Student: A valine on one of the target's helices has several binder side chains gathered around it. The target is a stress responsive protein from Bacteroidota, and the design is an 84-residue minibinder.

Target: MVKHIVMFKLKAEAKNDAPARAKKELESMVGVAPSLRSMEVGIDFAHDNPSADLVLTSTFDDREGLAAYAVHPVHLAFLEWFKPLITIRSVVDYEY

Starting design: MDGMSDDEVVEFIVEFLQENEEHYDIIMETFAEKFGVSDAEAVAGMSIEEFREFLDRALKSGNREEVVRYMFLVMDVFEEGDYA

Modelled complex:
């Protein structure tokens, strides 16, 4: 199994509204992107200096499944909206 | 990319494919789904020559700006790891 975990900090003008939309759109990809086994999006409540704004935790059968998700049309459409809002992206991909 | 001809755009995308041979089918299929007709161009396993012809048709159909944008999104995924 593969786990894909990504933390995002967003532009100041996006911090209030974009996380909720991102959660809805990302979690809705389950059953649409065939290789995506699960998706959970958490929205930060602490707002401290080290805090990111949101985190996704996703799972795949293997590395090929992660690659297929990364270029799936539903994910790329999401990126067209979301990518310009990101200031920092941190990622860990691991097998378990 | 603003000053590139359609042929130069096609070559740039094909070079990207050649640098990512392990993902040939998924990259070509992604473009076919976005810009193709459903029955012929959605078939997995296009040759590179077939894919060149497909890209040329997509660029000539007035989708050039969107083809280029999509190319950069896909390249950023594989070269920069820049995806959600």
């Amino acid at each position: 199994m593969v786990k894909h975990i990504v933390m995002f900090k967003l532009k100041a003008e996006a911090k209030n509204d974009a996380p909720a939309r991102a959660k809805k759109e990302l979690e809705s990809m389950v059953g649409v992107a065939p290789s995506l086994r699960s998706m959970e999006v958490g929205i930060d409540f602490a707002h401290d200096n080290p805090s990111a704004d949101l985190v996704l935790t996703s799972t795949f059968d293997d590395r090929e499944g992660l690659a297929a998700y990364a270029v799936h049309p539903v994910h790329l459409a999401f990126l067209e909206w979301f990518k310009p809002l990101i200031t920092i992206r941190s990622v860990v991909d691991y097998e378990y | 990319m603003d000053g590139m001809s359609d042929d130069e755009v096609v070559e740039f995308i094909v070079e990207f494919l050649q640098e990512n041979e392990e993902h040939y089918d998924i990259i070509m299929e992604t473009f076919a789904e976005k810009f193709g007709v459903s029955d012929a161009e959605a078939v997995a396993g296009m040759s590179i020559e077939e894919f060149r012809e497909f890209l040329d048709r997509a660029l000539k159909s007035g989708n050039r700006e969107e083809v280029v944008r999509y190319m950069f999104l896909v390249m950023d995924v594989f070269e920069e790891g820049d995806y959600a």

Tutor: That is the target's Val71. Every structure and every effect on binding that we discuss is predicted by computer, with nothing measured. Each round makes replacements in the parent sequence, meaning the best binder so far.

Student: Take p.Tyr70Leu + p.Val77Lys, both in the binder's fourth helix. Tyr70 rests on target Leu76, and Val77 on target Ala70 and Val71.

Tutor: Predicted affinity is lower, and the binder cannot be placed reliably. A charged lysine may suit that nonpolar patch poorly, though either replacement could be responsible.

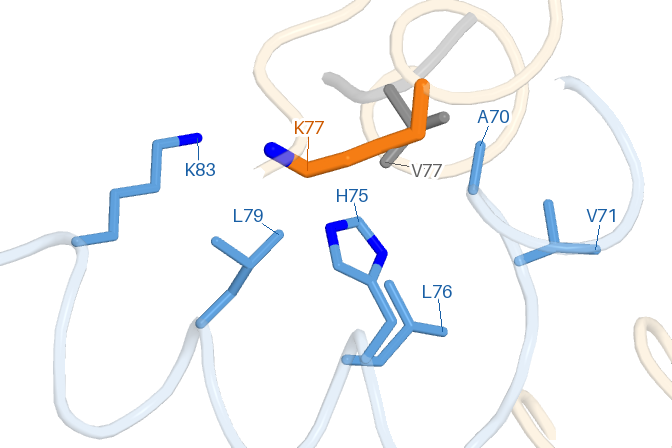
Binder p.Val77Lys, with the old side chain gray and the new one orange, beside target Ala70, Val71 and Leu76 in blue. Each close-up shows one of several predicted models, with close polar atoms joined by dashes; the discussion ignores those that don't recur across predictions.

Student: What about p.Tyr70Arg + p.Tyr83Leu? Tyr70 touches target Leu76. Tyr83, in the binder's tail, meets target His4, Leu66, Ala70 and His75, and its backbone hydrogen-bonds to target Arg89.

Tutor: This pair lowers predicted affinity. The arrangement is uncertain, so lost aromatic packing is only a guess at the cause.

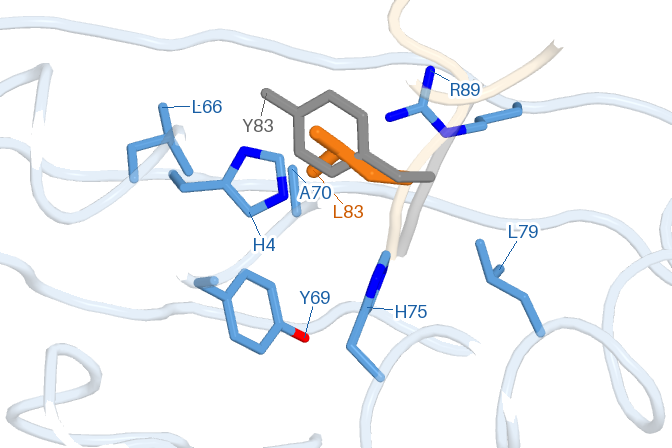
Binder p.Tyr83Leu among target His4, Leu66, Ala70, His75 and Arg89.

Student: And p.Val77Met + p.Phe78Tyr? Both fourth-helix residues contact target Val71, and Val77 also reaches target Ala70.

Tutor: Predicted affinity comes out lower, without a dependable pose. Methionine is longer and tyrosine adds a hydroxyl, so crowding is possible.

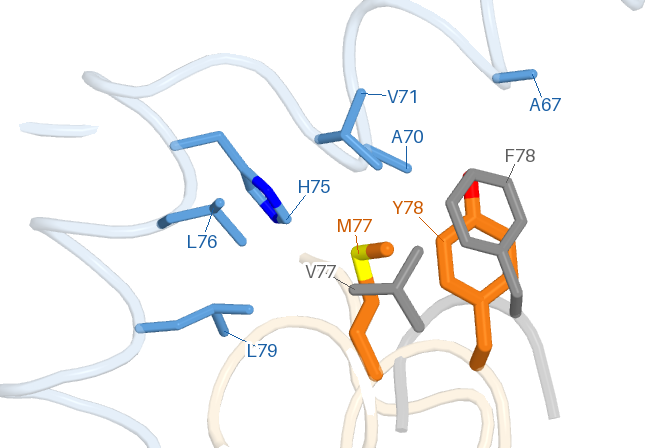
Binder p.Val77Met + p.Phe78Tyr near target Ala70 and Val71.

Student: Suppose the pair is p.His23Tyr + p.Phe78Tyr. Loop residue His23 grazes target Ala67, while binder Phe78 sits on target Val71.

Tutor: Predicted affinity is about the same, and the parent sequence stays. The geometry is unresolved, but tyrosine seems tolerable at binder position 78, which casts some suspicion on the previous round's methionine.

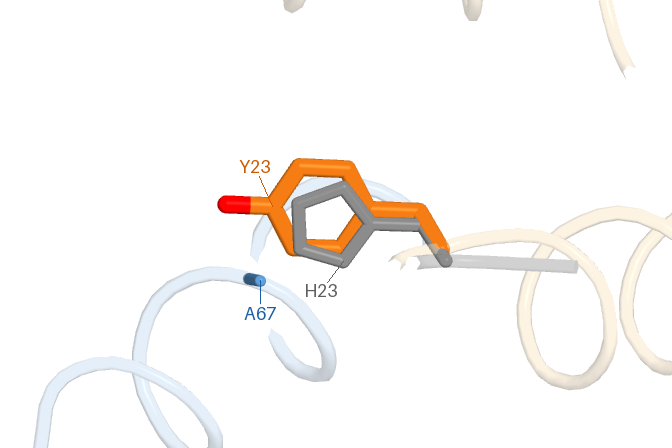
Binder p.His23Tyr, laid onto the earlier design's pose, beside target Ala67.

Student: In the tail, what does p.Asp82Glu + p.Ala84Ile do? Asp82 forms a salt bridge with target Lys83. Ala84 touches target Phe78, and its backbone hydrogen-bonds to target His4, Tyr69 and His75.

Tutor: It gives lower predicted affinity and no trustworthy placement. The charge is preserved, but both side chains grow, which might disturb the tail's fit.

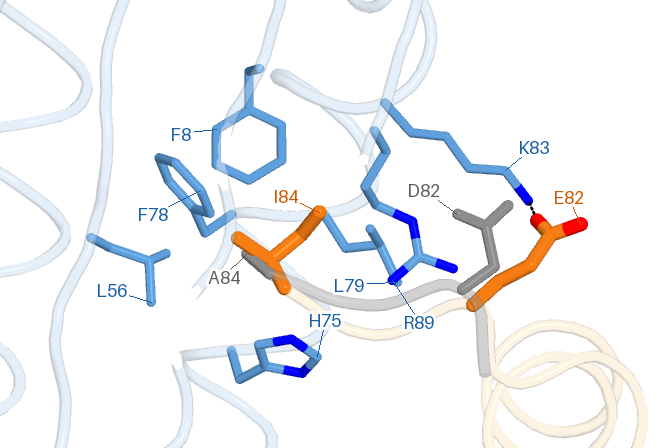
Binder p.Asp82Glu + p.Ala84Ile with target His75, Phe78, Lys83 and Arg89.

Student: Next is p.Tyr70Met + p.Gly81Asp. Tyr70 lies against target Leu76, and the backbone of tail residue Gly81 hydrogen-bonds to target Arg89.

Tutor: Predicted affinity is lower, with the new contacts unclear. Glycine allows backbone turns that other residues resist, so the tail may miss it, although losing the tyrosine ring could matter too.

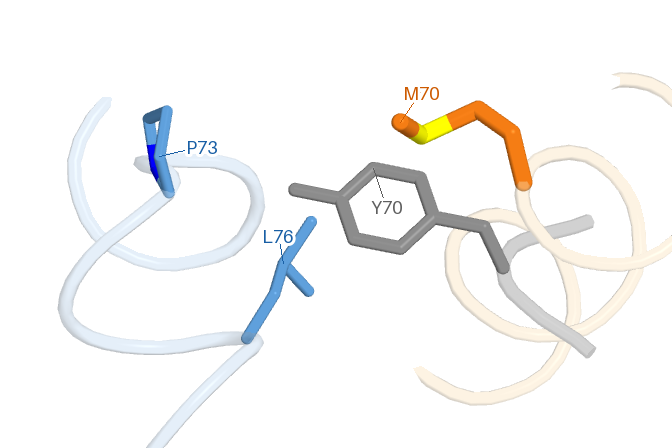
Binder p.Tyr70Met beside target Pro73 and Leu76.

Student: How does p.Tyr83Val + p.Ala84Val fare? Tyr83 occupies the site around target His4, Ala70 and His75, and Ala84 touches target Phe78.

Tutor: Predicted affinity is essentially unchanged, so the starting design remains the parent sequence. No reliable pose emerges. Both replacements could be neutral, or their effects could cancel.

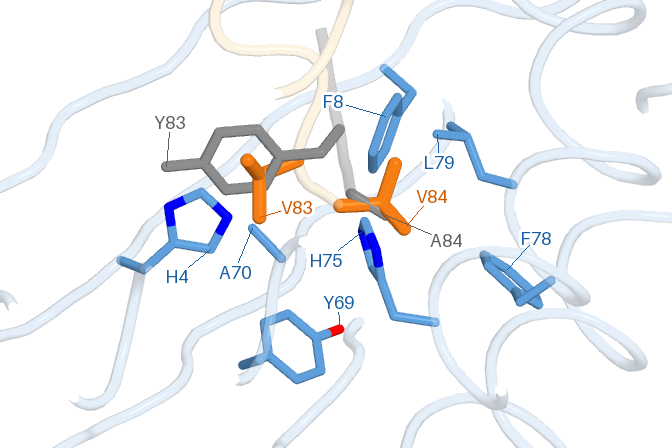
Binder p.Tyr83Val + p.Ala84Val among target His4, Tyr69, His75 and Phe78.

Student: Consider p.Glu33Lys + p.Lys60Arg. Glu33, in the second helix, leans on target Pro73. Lys60, in the third, has no lasting target contact.

Tutor: Predicted affinity is higher, and both replacements enter the parent sequence. Lys33 still leans on target Pro73, and Arg60 makes no regular contact. The charge reversal might help an acidic binder approach a target with many acidic residues, but the contacts do not explain the gain.

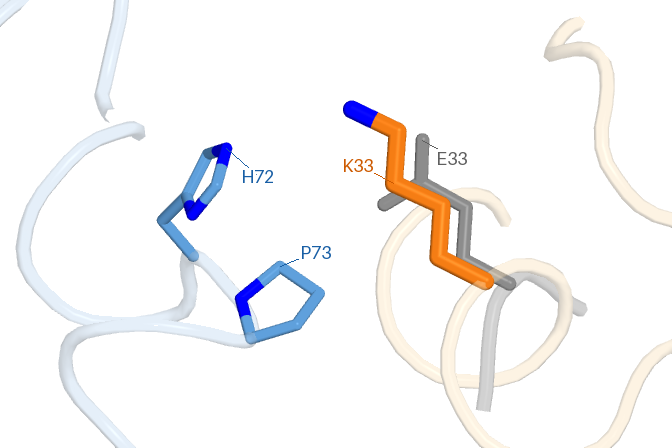
Binder p.Glu33Lys beside target His72 and Pro73.

Student: Then comes p.Ala44Pro + p.Tyr83Val. Ala44 sits in a loop without steady target contact, and Tyr83 meets target His4, Leu66, Ala70, His75 and Arg89.

Tutor: Predicted affinity is far higher, making this the parent sequence. Val83 nestles against target His4, Tyr69, Ala70 and His75, while Pro44 stays off the interface. A compact branched side chain may fit that pocket better, and proline may stiffen its loop. Neither earns sole credit, especially as Val83 brings no net gain when paired with Val84.

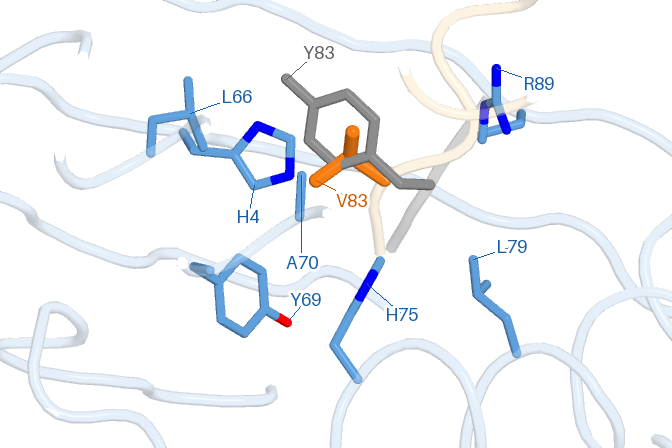
Binder p.Tyr83Val among target His4, Tyr69, Ala70 and His75.

Student: What happens with p.Val77Glu + p.Phe78Gln, where the old residues together cover target Ala70 and Val71?

Tutor: Predicted affinity is far lower, and the binder has no convincing position. Polar groups probably pay to shed water here, with nonpolar target side chains offering no hydrogen bonds in return.

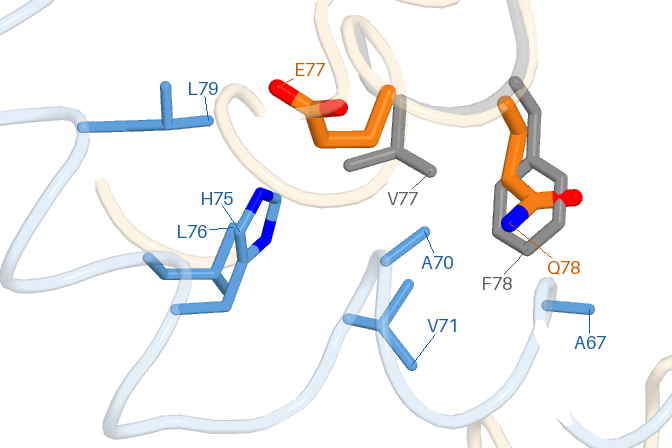
Binder p.Val77Glu + p.Phe78Gln facing target Ala70 and Val71.

Student: And p.Gly81Arg + p.Val83Thr? Gly81 bonds through its backbone to target Arg89, and Val83 fills the pocket by target His4.

Tutor: The result is much lower predicted affinity. Arg81 keeps the backbone bond and adds a salt bridge to target Asp93. Thr83 keeps the pocket contacts and adds a backbone bond to target His4. However, binder Leu73 loses target Leu76, and binder Val77 loses target Val71. The added polar contacts apparently cannot make up for that packing.

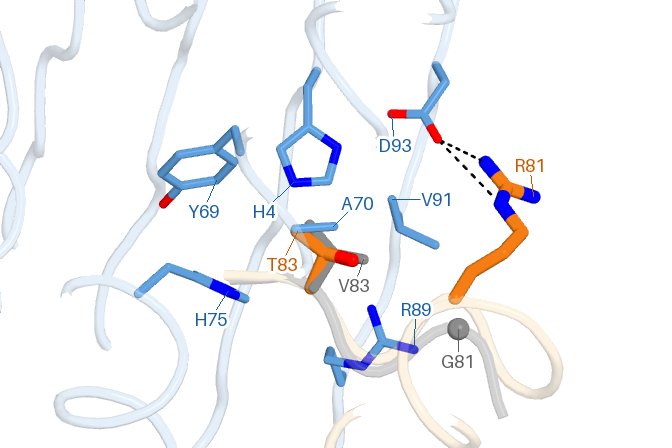
Binder p.Gly81Arg + p.Val83Thr with target His4, His75, Arg89 and Asp93.

Student: What of p.Phe78Met + p.Asp82Asn? Binder Phe78 touches target Val71. In this parent sequence, Asp82 rests on target Lys83 and forms salt bridges with it and target Arg89.

Tutor: They lower predicted affinity. Met78 still reaches target Val71, but Asn82 only brushes target Leu79 and Arg89. Binder Val77 shifts from target Val71 to Leu76, binder Thr30 gains target Pro73, and binder Lys34 pairs with target Glu80. Losing the tail's salt bridges plausibly outweighs those gains.

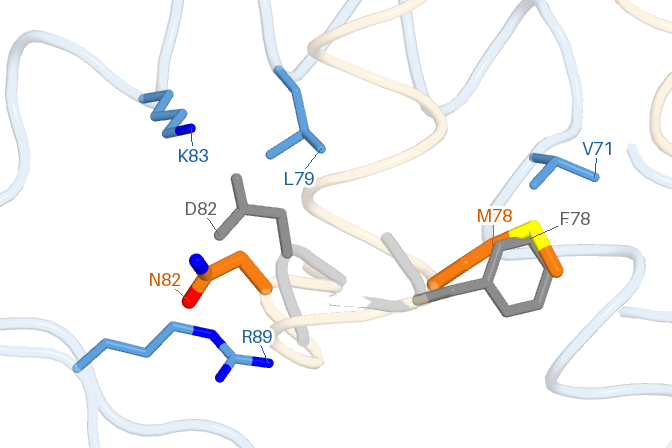
Binder p.Phe78Met + p.Asp82Asn with target Val71, Leu79, Lys83 and Arg89.

Student: Now p.Tyr70Ile + p.Val77Ala. Tyr70 contacts target Leu76, and Val77 target Ala70 and Val71.

Tutor: Predicted affinity is far lower, with no pose firm enough to interpret. Both replacements are nonpolar but smaller, so they may leave the target's helical surface poorly covered.

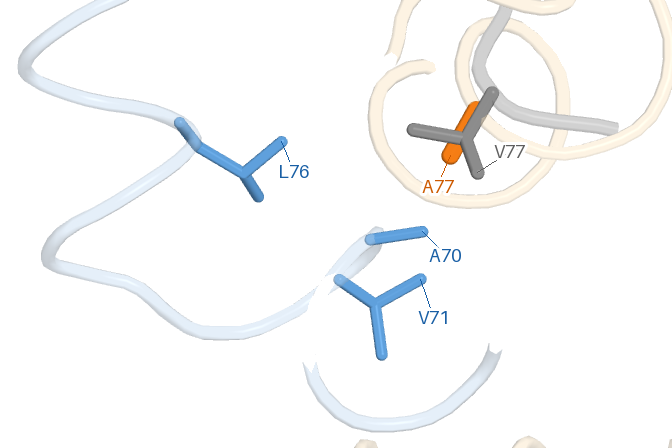
Binder p.Val77Ala beside target Ala70, Val71 and Leu76.

Student: How about p.Ile26Leu + p.Val83Ile? Ile26, in the second helix, spans target Ala67, Ala68 and Val71. Val83 meets target His4, Tyr69, Ala70 and His75.

Tutor: Here predicted affinity is lower. Ile83 retains those contacts and makes backbone bonds to target His4 and Arg89. Leu26 keeps both alanines but misses target Val71, and binder Leu73 loses target Leu76. Shape seems to matter even among similar hydrophobic residues.

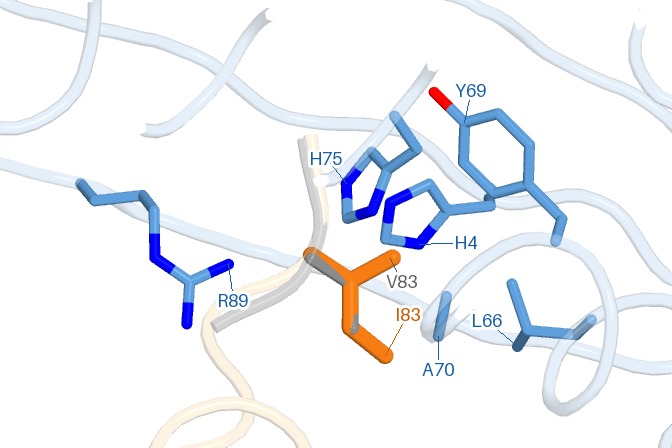
Binder p.Val83Ile among target His4, Tyr69, His75 and Arg89.

Student: In the second helix, take p.Thr30Ser + p.Lys33Gln. Thr30 touches target Val71 and hydrogen-bonds to its backbone, and Lys33 lies on target Pro73.

Tutor: Higher predicted affinity makes this the parent sequence. Ser30 preserves both interactions, while Gln33 keeps target Pro73 and adds a hydrogen bond to target His72. Binder Tyr70 also gains one to the backbone of target Val71. The benefit may come from adding bonds without giving up packing.

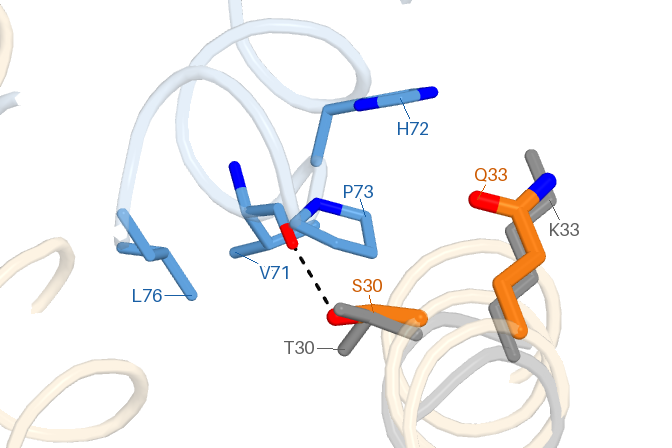
Binder p.Thr30Ser + p.Lys33Gln beside target Val71, His72 and Pro73.

Student: What follows from p.Glu22Gly + p.Ile26Pro? Loop residue Glu22 has no persistent target contact, and Ile26 covers target Ala67, Ala68 and Val71.

Tutor: Much lower predicted affinity. Gly22 remains uninvolved, Pro26 touches only target Ala68, and the new hydrogen bonds from binder Gln33 and Tyr70 disappear. Proline has less reach and lacks a backbone amide hydrogen, so it may unsettle the helix, while glycine may loosen the loop.

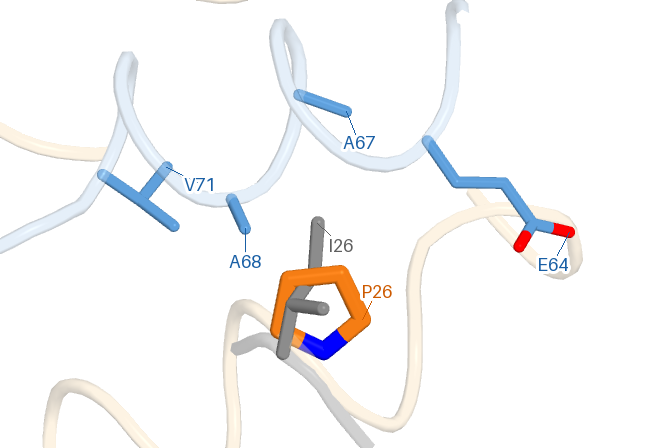
Binder p.Ile26Pro near target Ala67, Ala68 and Val71.

Student: And p.His23Tyr + p.Lys34Gln? His23 skims target Ala67, and second-helix Lys34 hardly reaches target Pro73.

Tutor: Predicted affinity is lower. Tyr23 settles against target Ala67, and Gln34 stays at the fringe of target Pro73. These contacts do not account for the decline.

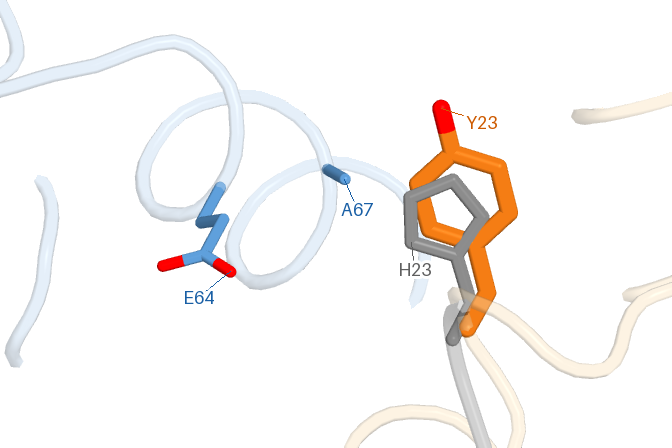
Binder p.His23Tyr beside target Glu64 and Ala67.

Student: Which design comes out best overall?

Tutor: The one carrying p.Thr30Ser + p.Glu33Gln + p.Ala44Pro + p.Lys60Arg + p.Tyr83Val. Its predicted affinity is far higher than the starting design's, and its interface is modelled with confidence.

Final design: MDGMSDDEVVEFIVEFLQENEEHYDIIMESFAQKFGVSDAEAVPGMSIEEFREFLDRALRSGNREEVVRYMFLVMDVFEEGDVA

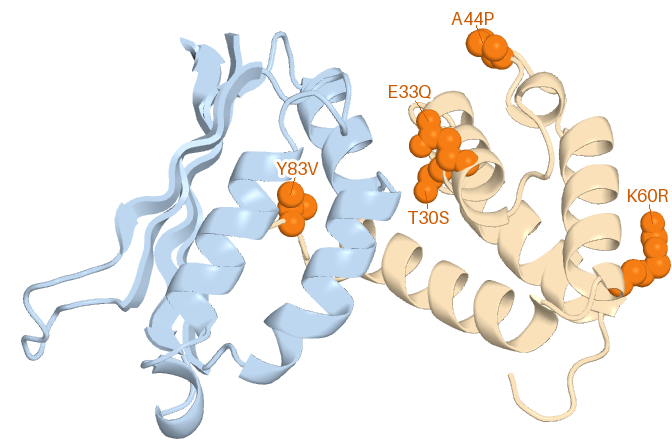
The whole final complex, with the target pale blue, the binder pale orange and side chains that differ from the start as orange spheres.

Student: So what does this target want from a binder?

Tutor: The predictions favor close nonpolar packing around target Val71, supplied by binder Ile26, Val77 and an aromatic ring at 78, with binder Tyr70 and Leu73 covering target Leu76. Alongside, they favor a small hydroxyl side chain at binder position 30 for the backbone of target Val71, and glutamine at 33 for target His72.

In the binder's tail, the favored pattern is glycine at 81, aspartate at 82, compact valine at 83 and small alanine at 84, with backbone bonds to target Arg89, Tyr69 and His75. Complementary charges complete the modelled interface: binder Asp76 and Asp82 pair with target Lys83, and binder Arg69 with target Glu80.

Because the replacements come in pairs, each single preference is an inference. Still, the predictions argue against charging or resizing binder position 77, replacing Tyr70, putting proline at 26, neutralizing Asp82, or gaining polar contacts at the cost of packing on target Val71 and Leu76.